# Reading the interface between a minibinder and DnaC

The target is the DNA replication protein DnaC from Hyphomicrobiales, possibly a single domain of it, and the binder is an 82-residue minibinder.

Target sequence: MLTNPTIDMLRELGLNGMATAFQELDAQSEARGLEHGEWLAILLEREATMRRQKRFEARARAAKLRHDAQIENADFRAARGLDRNLFMALAGCDWIRKHHSLLITGPAGVGKSWLACALGHKACREDFSVAYHRVPRLFATLALARGDGRYGRILKSLAKTDLLILD

Starting binder sequence: DPDRIEIHRLPAAALVDLDSSVIDPSRADGGFQPYPVIDPDGRPRFLFIPADASPAEVAEAVARNPGLRPLTDEDERRLAAQ

Folding the sequences together gives this model.
Amino acid sequence: MLTNPTIDMLRELGLNGMATAFQELDAQSEARGLEHGEWLAILLEREATMRRQKRFEARARAAKLRHDAQIENADFRAARGLDRNLFMALAGCDWIRKHHSLLITGPAGVGKSWLACALGHKACREDFSVAYHRVPRLFATLALARGDGRYGRILKSLAKTDLLILD
Amino acid sequence: DPDRIEIHRLPAAALVDLDSSVIDPSRADGGFQPYPVIDPDGRPRFLFIPADASPAEVAEAVARNPGLRPLTDEDERRLAAQ
Repeated sequence: MLTNPTIDMLRELGLNGMATAFQELDAQSEARGLEHGEWLAILLEREATMRRQKRFEARARAAKLRHDAQIENADFRAARGLDRNLFMALAGCDWIRKHHSLLITGPAGVGKSWLACALGHKACREDFSVAYHRVPRLFATLALARGDGRYGRILKSLAKTDLLILD
Repeated sequence: DPDRIEIHRLPAAALVDLDSSVIDPSRADGGFQPYPVIDPDGRPRFLFIPADASPAEVAEAVARNPGLRPLTDEDERRLAAQ
């Protein structure tokens, strides 16, 4: 059993990103010339990056986005009429911080839901809560929720979401 | 061109609407709540009203949107059966 007490303690404290970065630096001869502050900065950045990724994954799972859509993969040829500059600006999520809404119109099947989900995933990356619903299914759920007392809780949950996507 | 995707930015709570809701133009700062309504075609939709609206303010918001009406118990039973 070859264990490093520092790595073991980092993992016990839930600092798994730091533990991994420590192992990687300890294996590099170049890292032995780094000052203590430089070592600590690398460990902290790895931990922060890992925590951001875990928060994103949790928010994306909770959002129930129907498409695995990434902004980088947008096909502007298939999304006829979509302004590329506008869409890329929307990916900055400033409109969410300013409490603006988007109305996306066009024929069924032309990629509206994909685009909305891409914006939703980006919002999850930016630490916003996101919820996606298909409206007919949501109304069926609300109708049943009256019978079991969940109605008000569902409406309150919709209202407190940072970004609500209604399809 | 009817085949186009159009994006219309509105000053409202952060919402992406894919032609499934009605956004009340008298919007307030600080967020919105969804309020279930029936449109003139008998379809269920949400009317977005200020999050802190009183019951009287909700009634006024519905009145400002002619053709919309709140769901009744009958509407909810019909929707649950679909």

The site combines strands and helices. The target's strands at Leu102–Thr105 and Leu163–Asp167 offer backbone hydrogen bonds and nonpolar side chains. A target helix presents Val135, Phe139 and Arg146, and target loops supply Arg80 and His99–Ser101.

All structures and binding effects described here come from computational prediction rather than measurement. Each step makes one or more substitutions in the working design, meaning the best design so far.

## Step 1: E6D

Applied to the starting design, E6D is predicted to be binding-neutral. Binder Glu6, in the first strand, makes a backbone hydrogen bond with target Thr105, and Asp6 keeps it. A main-chain bond probably cares little about side-chain length. The working design retains Glu6.

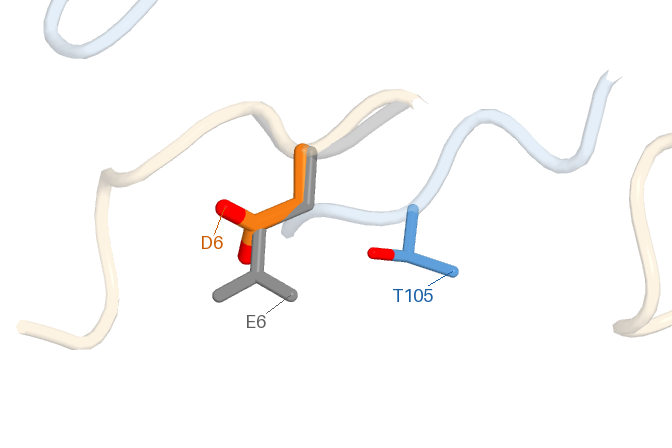
E6D beside target Thr105, with the old side chain in gray, the new one in orange and the target in blue. Only one of the repeated predictions is pictured each time, with dashes for its possible hydrogen bonds; the description keeps to bonds found in a majority of the models.

## Step 2: F48L

The F48L variant is a weaker predicted binder than the working design. Binder Phe48, in the fifth strand, rests against target Leu164 and Leu166; with leucine, the complex cannot be modelled reliably. Leucine is still hydrophobic, so the ring's size or flat shape may be what matters. Phe48 stays.

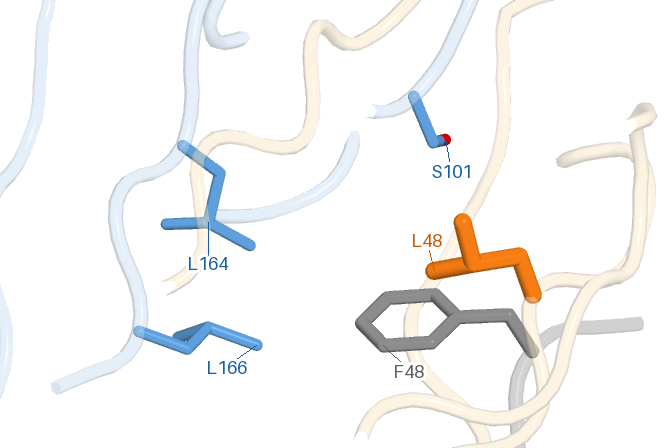
F48L near target Ser101, Leu164 and Leu166.

## Step 3: L18N and P34F

Introduced together, L18N and P34F impair predicted binding and are dropped. The binder's loop residue Leu18 nestles among target residues including Ile104, Ala116 and Leu166, while its fourth-strand Pro34 meets target Leu158 and Ala159. The variant's placement is uncertain. A polar amide in nonpolar surroundings could be responsible, as could a bulky ring replacing proline.

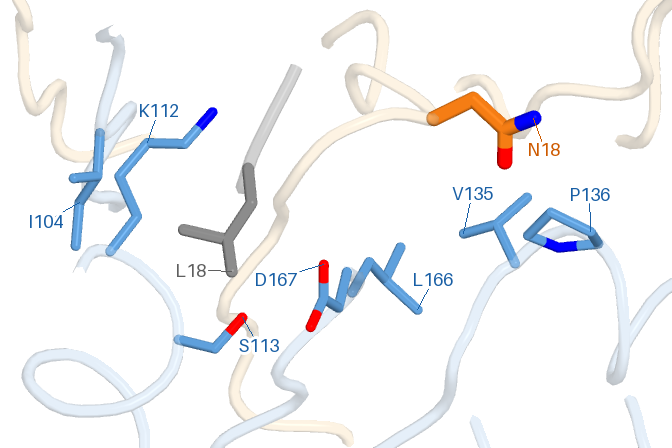
L18N overlaid on the earlier pose, near target Ile104, Lys112, Leu166 and Asp167.

## Step 4: P36A

In the working design, P36A disfavors modelled binding. Binder Pro36, in the fourth strand, lies against target Phe139, and the alanine variant finds no dependable pose. Proline both restrains the backbone and offers a ring to aromatic neighbours, so either role may be missed. Pro36 stays.

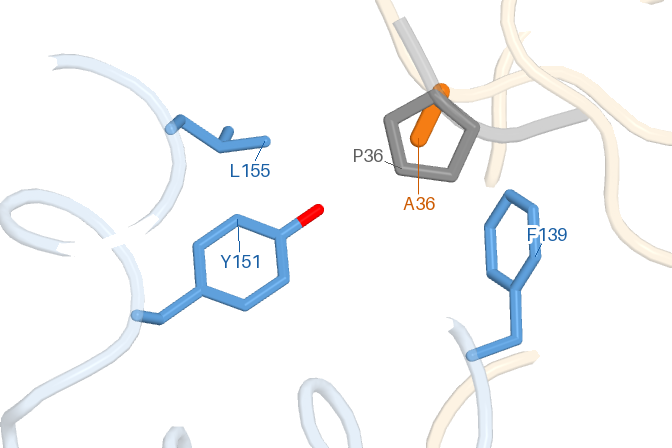
P36A with target Phe139, Tyr151 and Leu155.

## Step 5: F46H

The F46H variant is expected to bind more weakly and is set aside. Binder Phe46, in the fifth strand, contacts target Leu138, Phe139 and Leu142. Histidine leaves the binding geometry unresolved. Its ring is smaller and more polar, which plausibly suits this oily patch less well.

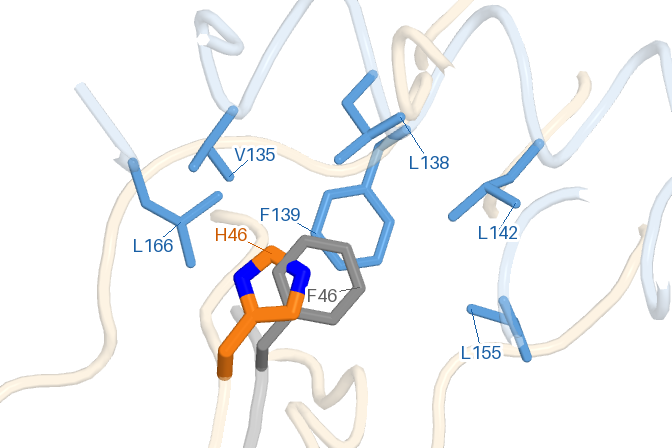
F46H overlaid on the earlier pose, near target Leu138, Phe139 and Leu142.

## Step 6: D17A

When introduced, D17A has no clear effect on computed binding. Binder Asp17, in a loop, forms backbone hydrogen bonds with target Leu102 and Ile104 and touches target Leu103. Alanine keeps the bonds and loses the Leu103 contact, suggesting that the side chain adds little. It is not carried forward.

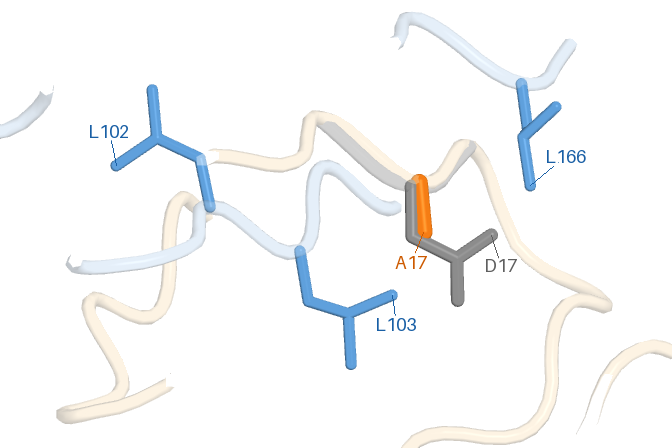
D17A beside target Leu102, Leu103 and Leu166.

## Step 7: L15F and F46M

Applied together, L15F and F46M are predicted to disfavor binding. Binder Leu15, in the second strand, pairs with the backbone of target Leu102 and touches target Leu164 and Leu166, while binder Phe46 covers the patch around target Phe139. No trustworthy pose emerges for the variant. Both replacements are hydrophobic, so shape may be the problem at either position. Neither is kept.

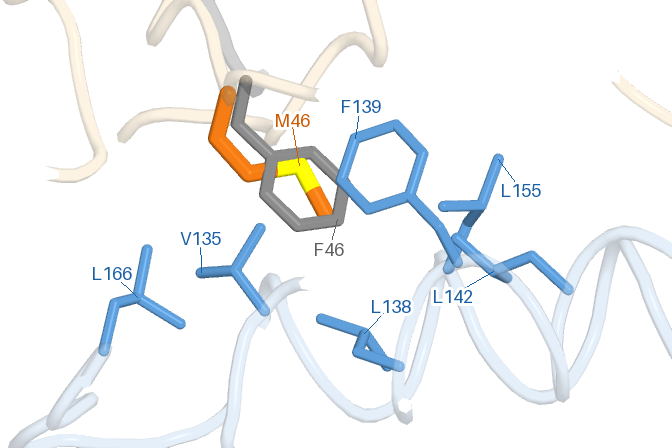
F46M among target Val135, Leu138, Phe139 and Leu142.

## Step 8: D3I and A80N

The variant with D3I and A80N is a weaker binder in the prediction and is discarded. The binder's loop residue Asp3 forms a salt bridge with target Arg80, whereas its Ala80, in the second helix, only grazes target Ala143 and Leu144. Isoleucine cannot make that charge pair, but with two substitutions and an uncertain pose, the cause remains open.

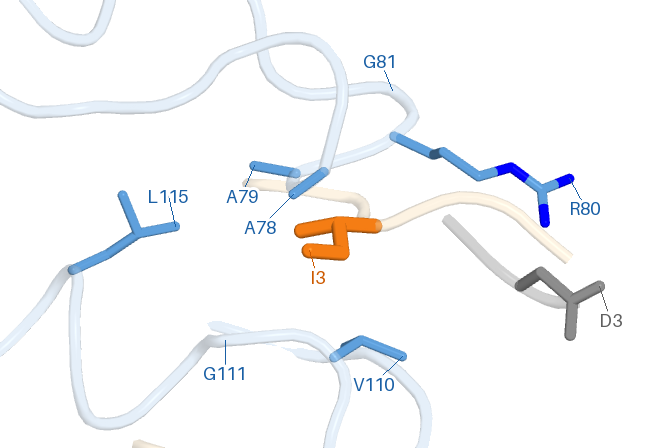
D3I overlaid on the earlier pose, near target Ala79, Arg80 and Gly81.

## Step 9: A13S and P36I

Introducing A13S and P36I impairs modelled binding, so neither is adopted. Binder Ala13, in the second strand, bonds through its backbone to target His99 and Ser101, and binder Pro36 meets target Phe139. The variant cannot be placed with confidence. Together with step 4, this fits a preference for proline at 36, although serine may contribute.

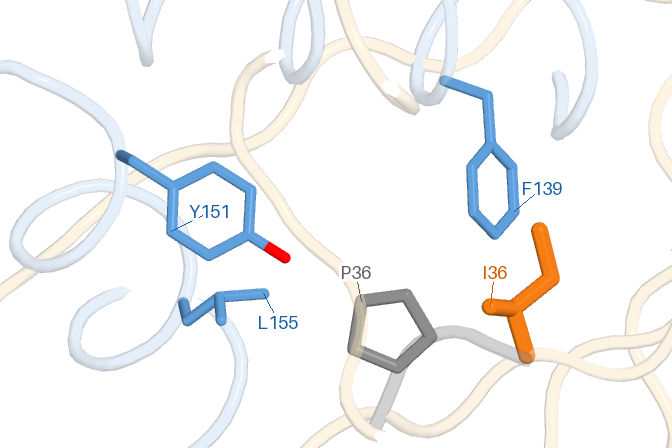
P36I overlaid on the earlier pose, with target Phe139, Tyr151 and Leu155.

## Step 10: S21T, D24Y and E76D

Applied together, S21T, D24Y and E76D favor predicted binding, and all three enter the working design. In the binder's third strand, Ser21 only brushes target Leu166, and Asp24 has no lasting contact. Thr21 now hydrogen-bonds to target Asp167 and pairs with the backbone of target Ile104. Tyr24 lies against target Ser101 and Leu166 and pairs with the backbone of target Leu164. In the binder's second helix, Asp76 preserves the salt bridge to target Arg146.

Binder Val22 also gains a backbone bond with target Leu166, while a few contacts elsewhere lapse. The third strand appears to take over backbone partners first held by binder residues 14–18, perhaps helped by the strand preference of threonine and tyrosine. No single substitution can be given the credit.

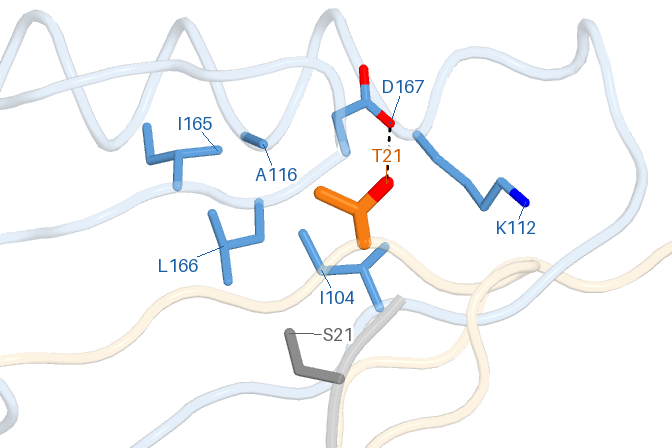
S21T near target Ile104 and Asp167, with the old binder overlaid on the new pose.

## Step 11: E6M

The E6M variant is about equal to the working design in predicted binding and is not kept. Binder Met6 retains the backbone bond with target Thr105, again suggesting that the side chain is secondary. The salt bridge from binder Asp3 to target Arg80 disappears, among other shifts, without an evident net cost.

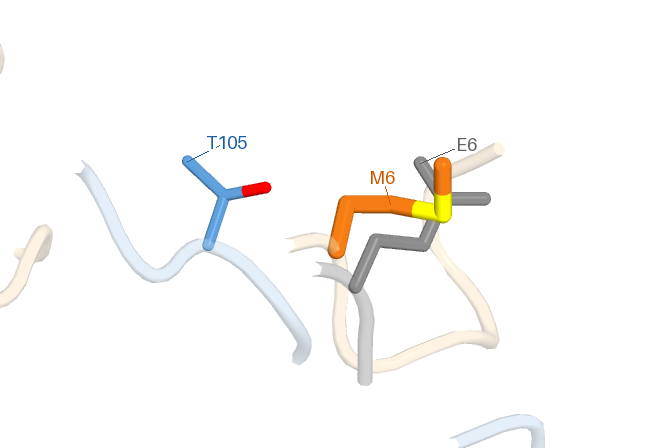
E6M beside target Thr105.

## Step 12: A13G

When introduced, A13G greatly improves predicted binding and joins the working design. By now, binder Ala13 has no persistent target contact, and Gly13 has none either. Elsewhere, binder Arg9, Leu18 and Tyr24 gain contacts with target His100, Phe139 and Leu164, respectively, while binder Ile23, Pro25 and Ser26 lose some.

Direct contacts do not explain so large a gain. Glycine permits backbone angles that alanine resists, which might let neighbouring segments settle more favorably.

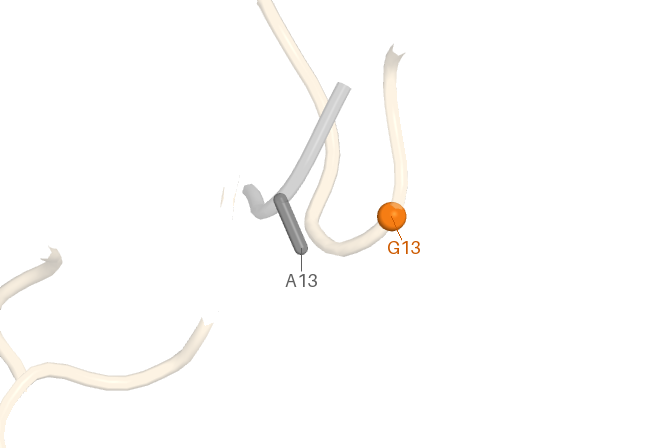
A13G with the old binder overlaid on the new pose and no target residue close enough to draw.

## Step 13: D19N and F32L

Applied as a pair, D19N and F32L favor computed binding and are both carried forward. The binder's loop residue Asp19 skims target Lys112, whereas Asn19 makes a backbone hydrogen bond to it. In the fourth strand, binder Phe32 lightly touches target His99 and Ser101, and Leu32 brushes only Ser101. Binder Pro25 also gains contact with target Leu163. A closer local fit is plausible, but the two effects cannot be separated.

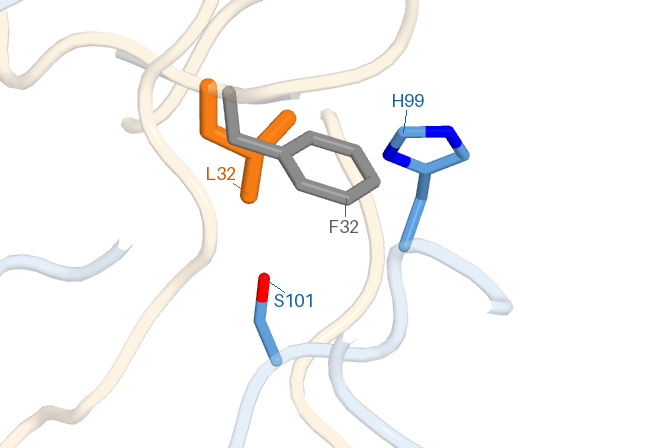
F32L beside target His99 and Ser101.

## Step 14: I7F, L18I and Y24R

The variant with I7F, L18I and Y24R is a weaker predicted binder and is dropped. In the first strand, binder Phe7 reaches target Phe87, Leu115 and Leu119 but gives up Leu102. Binder Ile18 keeps target Phe139 and loses Val135. Binder Arg24 trades tyrosine's packing against target Ser101 and Leu166 for hydrogen bonds to the backbone of target Leu158 and Thr161. Lost packing or crowding may outweigh the additions: new contacts alone do not guarantee a better design.

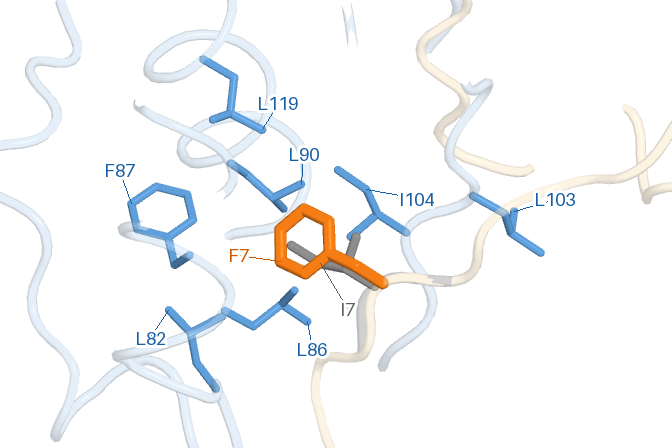
I7F among target Leu82, Phe87, Leu90, Ile104 and Leu119.

## Step 15: R9P, R45V and V62R

Introduced together, R9P, R45V and V62R leave modelled binding essentially unchanged. In the first strand, binder Pro9 loses arginine's hydrogen bond and packing with target His100. Binder position 45, in the fifth strand, grazes target Phe139 either way, and position 62, in the first helix, makes no stable contact. New packing by binder Val22 may offset the losses. None is retained.

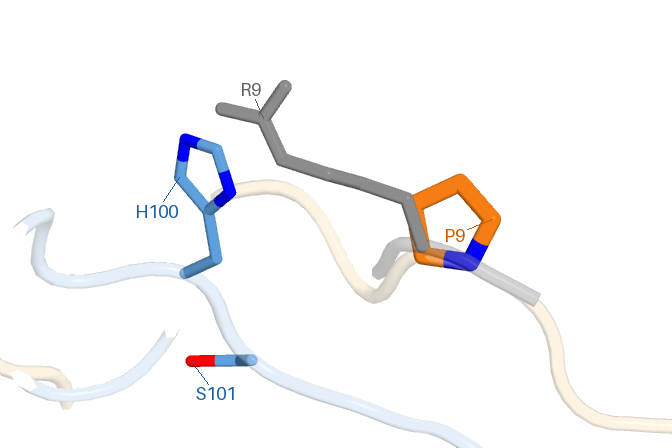
R9P beside target His100 and Ser101.

## Step 16: R45V and V62R

Applied without R9P, R45V and V62R are predicted to be binding-neutral. Binder Val45 again only skims target Phe139, and binder Arg62 finds no steady partner. Their marginal involvement probably explains why moving a positive charge matters so little. The working design is unchanged.

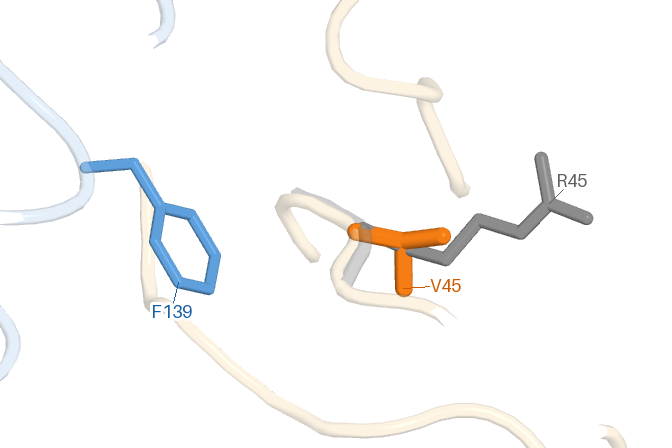
R45V near target Phe139.

## Step 17: D29E and R45V

The variant with D29E and R45V is expected to bind about as well as the working design and is not adopted. The binder's loop residue Asp29 makes a backbone hydrogen bond to target His99, which Glu29 merely brushes. Binder Val45 remains peripheral. The lost bond therefore seems dispensable here.

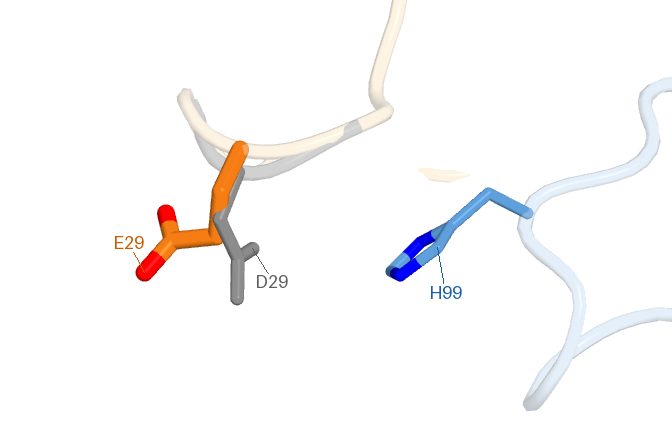
D29E beside target His99.

## The final design

The best design carries A13G, D19N, S21T, D24Y, F32L and E76D. It is predicted to bind far better than the starting design, with a confidently modelled interface.

Final binder sequence: DPDRIEIHRLPAGALVDLNSTVIYPSRADGGLQPYPVIDPDGRPRFLFIPADASPAEVAEAVARNPGLRPLTDEDDRRLAAQ

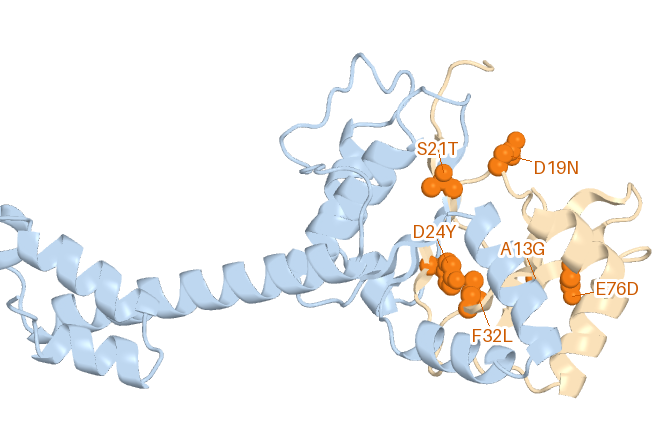
The final complex, with the target in pale blue, the binder in pale orange and the substituted side chains as orange spheres.

## What this target wants from a binder

The predictions favor backbone pairing with the target's strands, supported by nonpolar packing. Binder residues 6–10 and 21–26 supply most of that pairing. Aliphatic Ile5, Ile7 and Ile23 meet hydrophobic surfaces, while Thr21 and aromatic Tyr24 belong to a favored combination. Glycine is strongly favored over alanine at binder position 13 in this setting, and Asn19 with Leu32 adds a further predicted gain.

Around target Phe139 and Leu166, the predictions favor proline at binder position 36 and phenylalanine at 46 and 48. Binder Asp3, Arg27 and Asp76 complement the charges of target Arg80, Asp162 and Arg146, although their individual value is unestablished.

Binder positions 6, 9, 17, 29, 45 and 62 tolerate the substitutions tried without predicted benefit. The clearest changes to avoid are those that shrink the rings at 36, 46 and 48, remove them or make them more polar.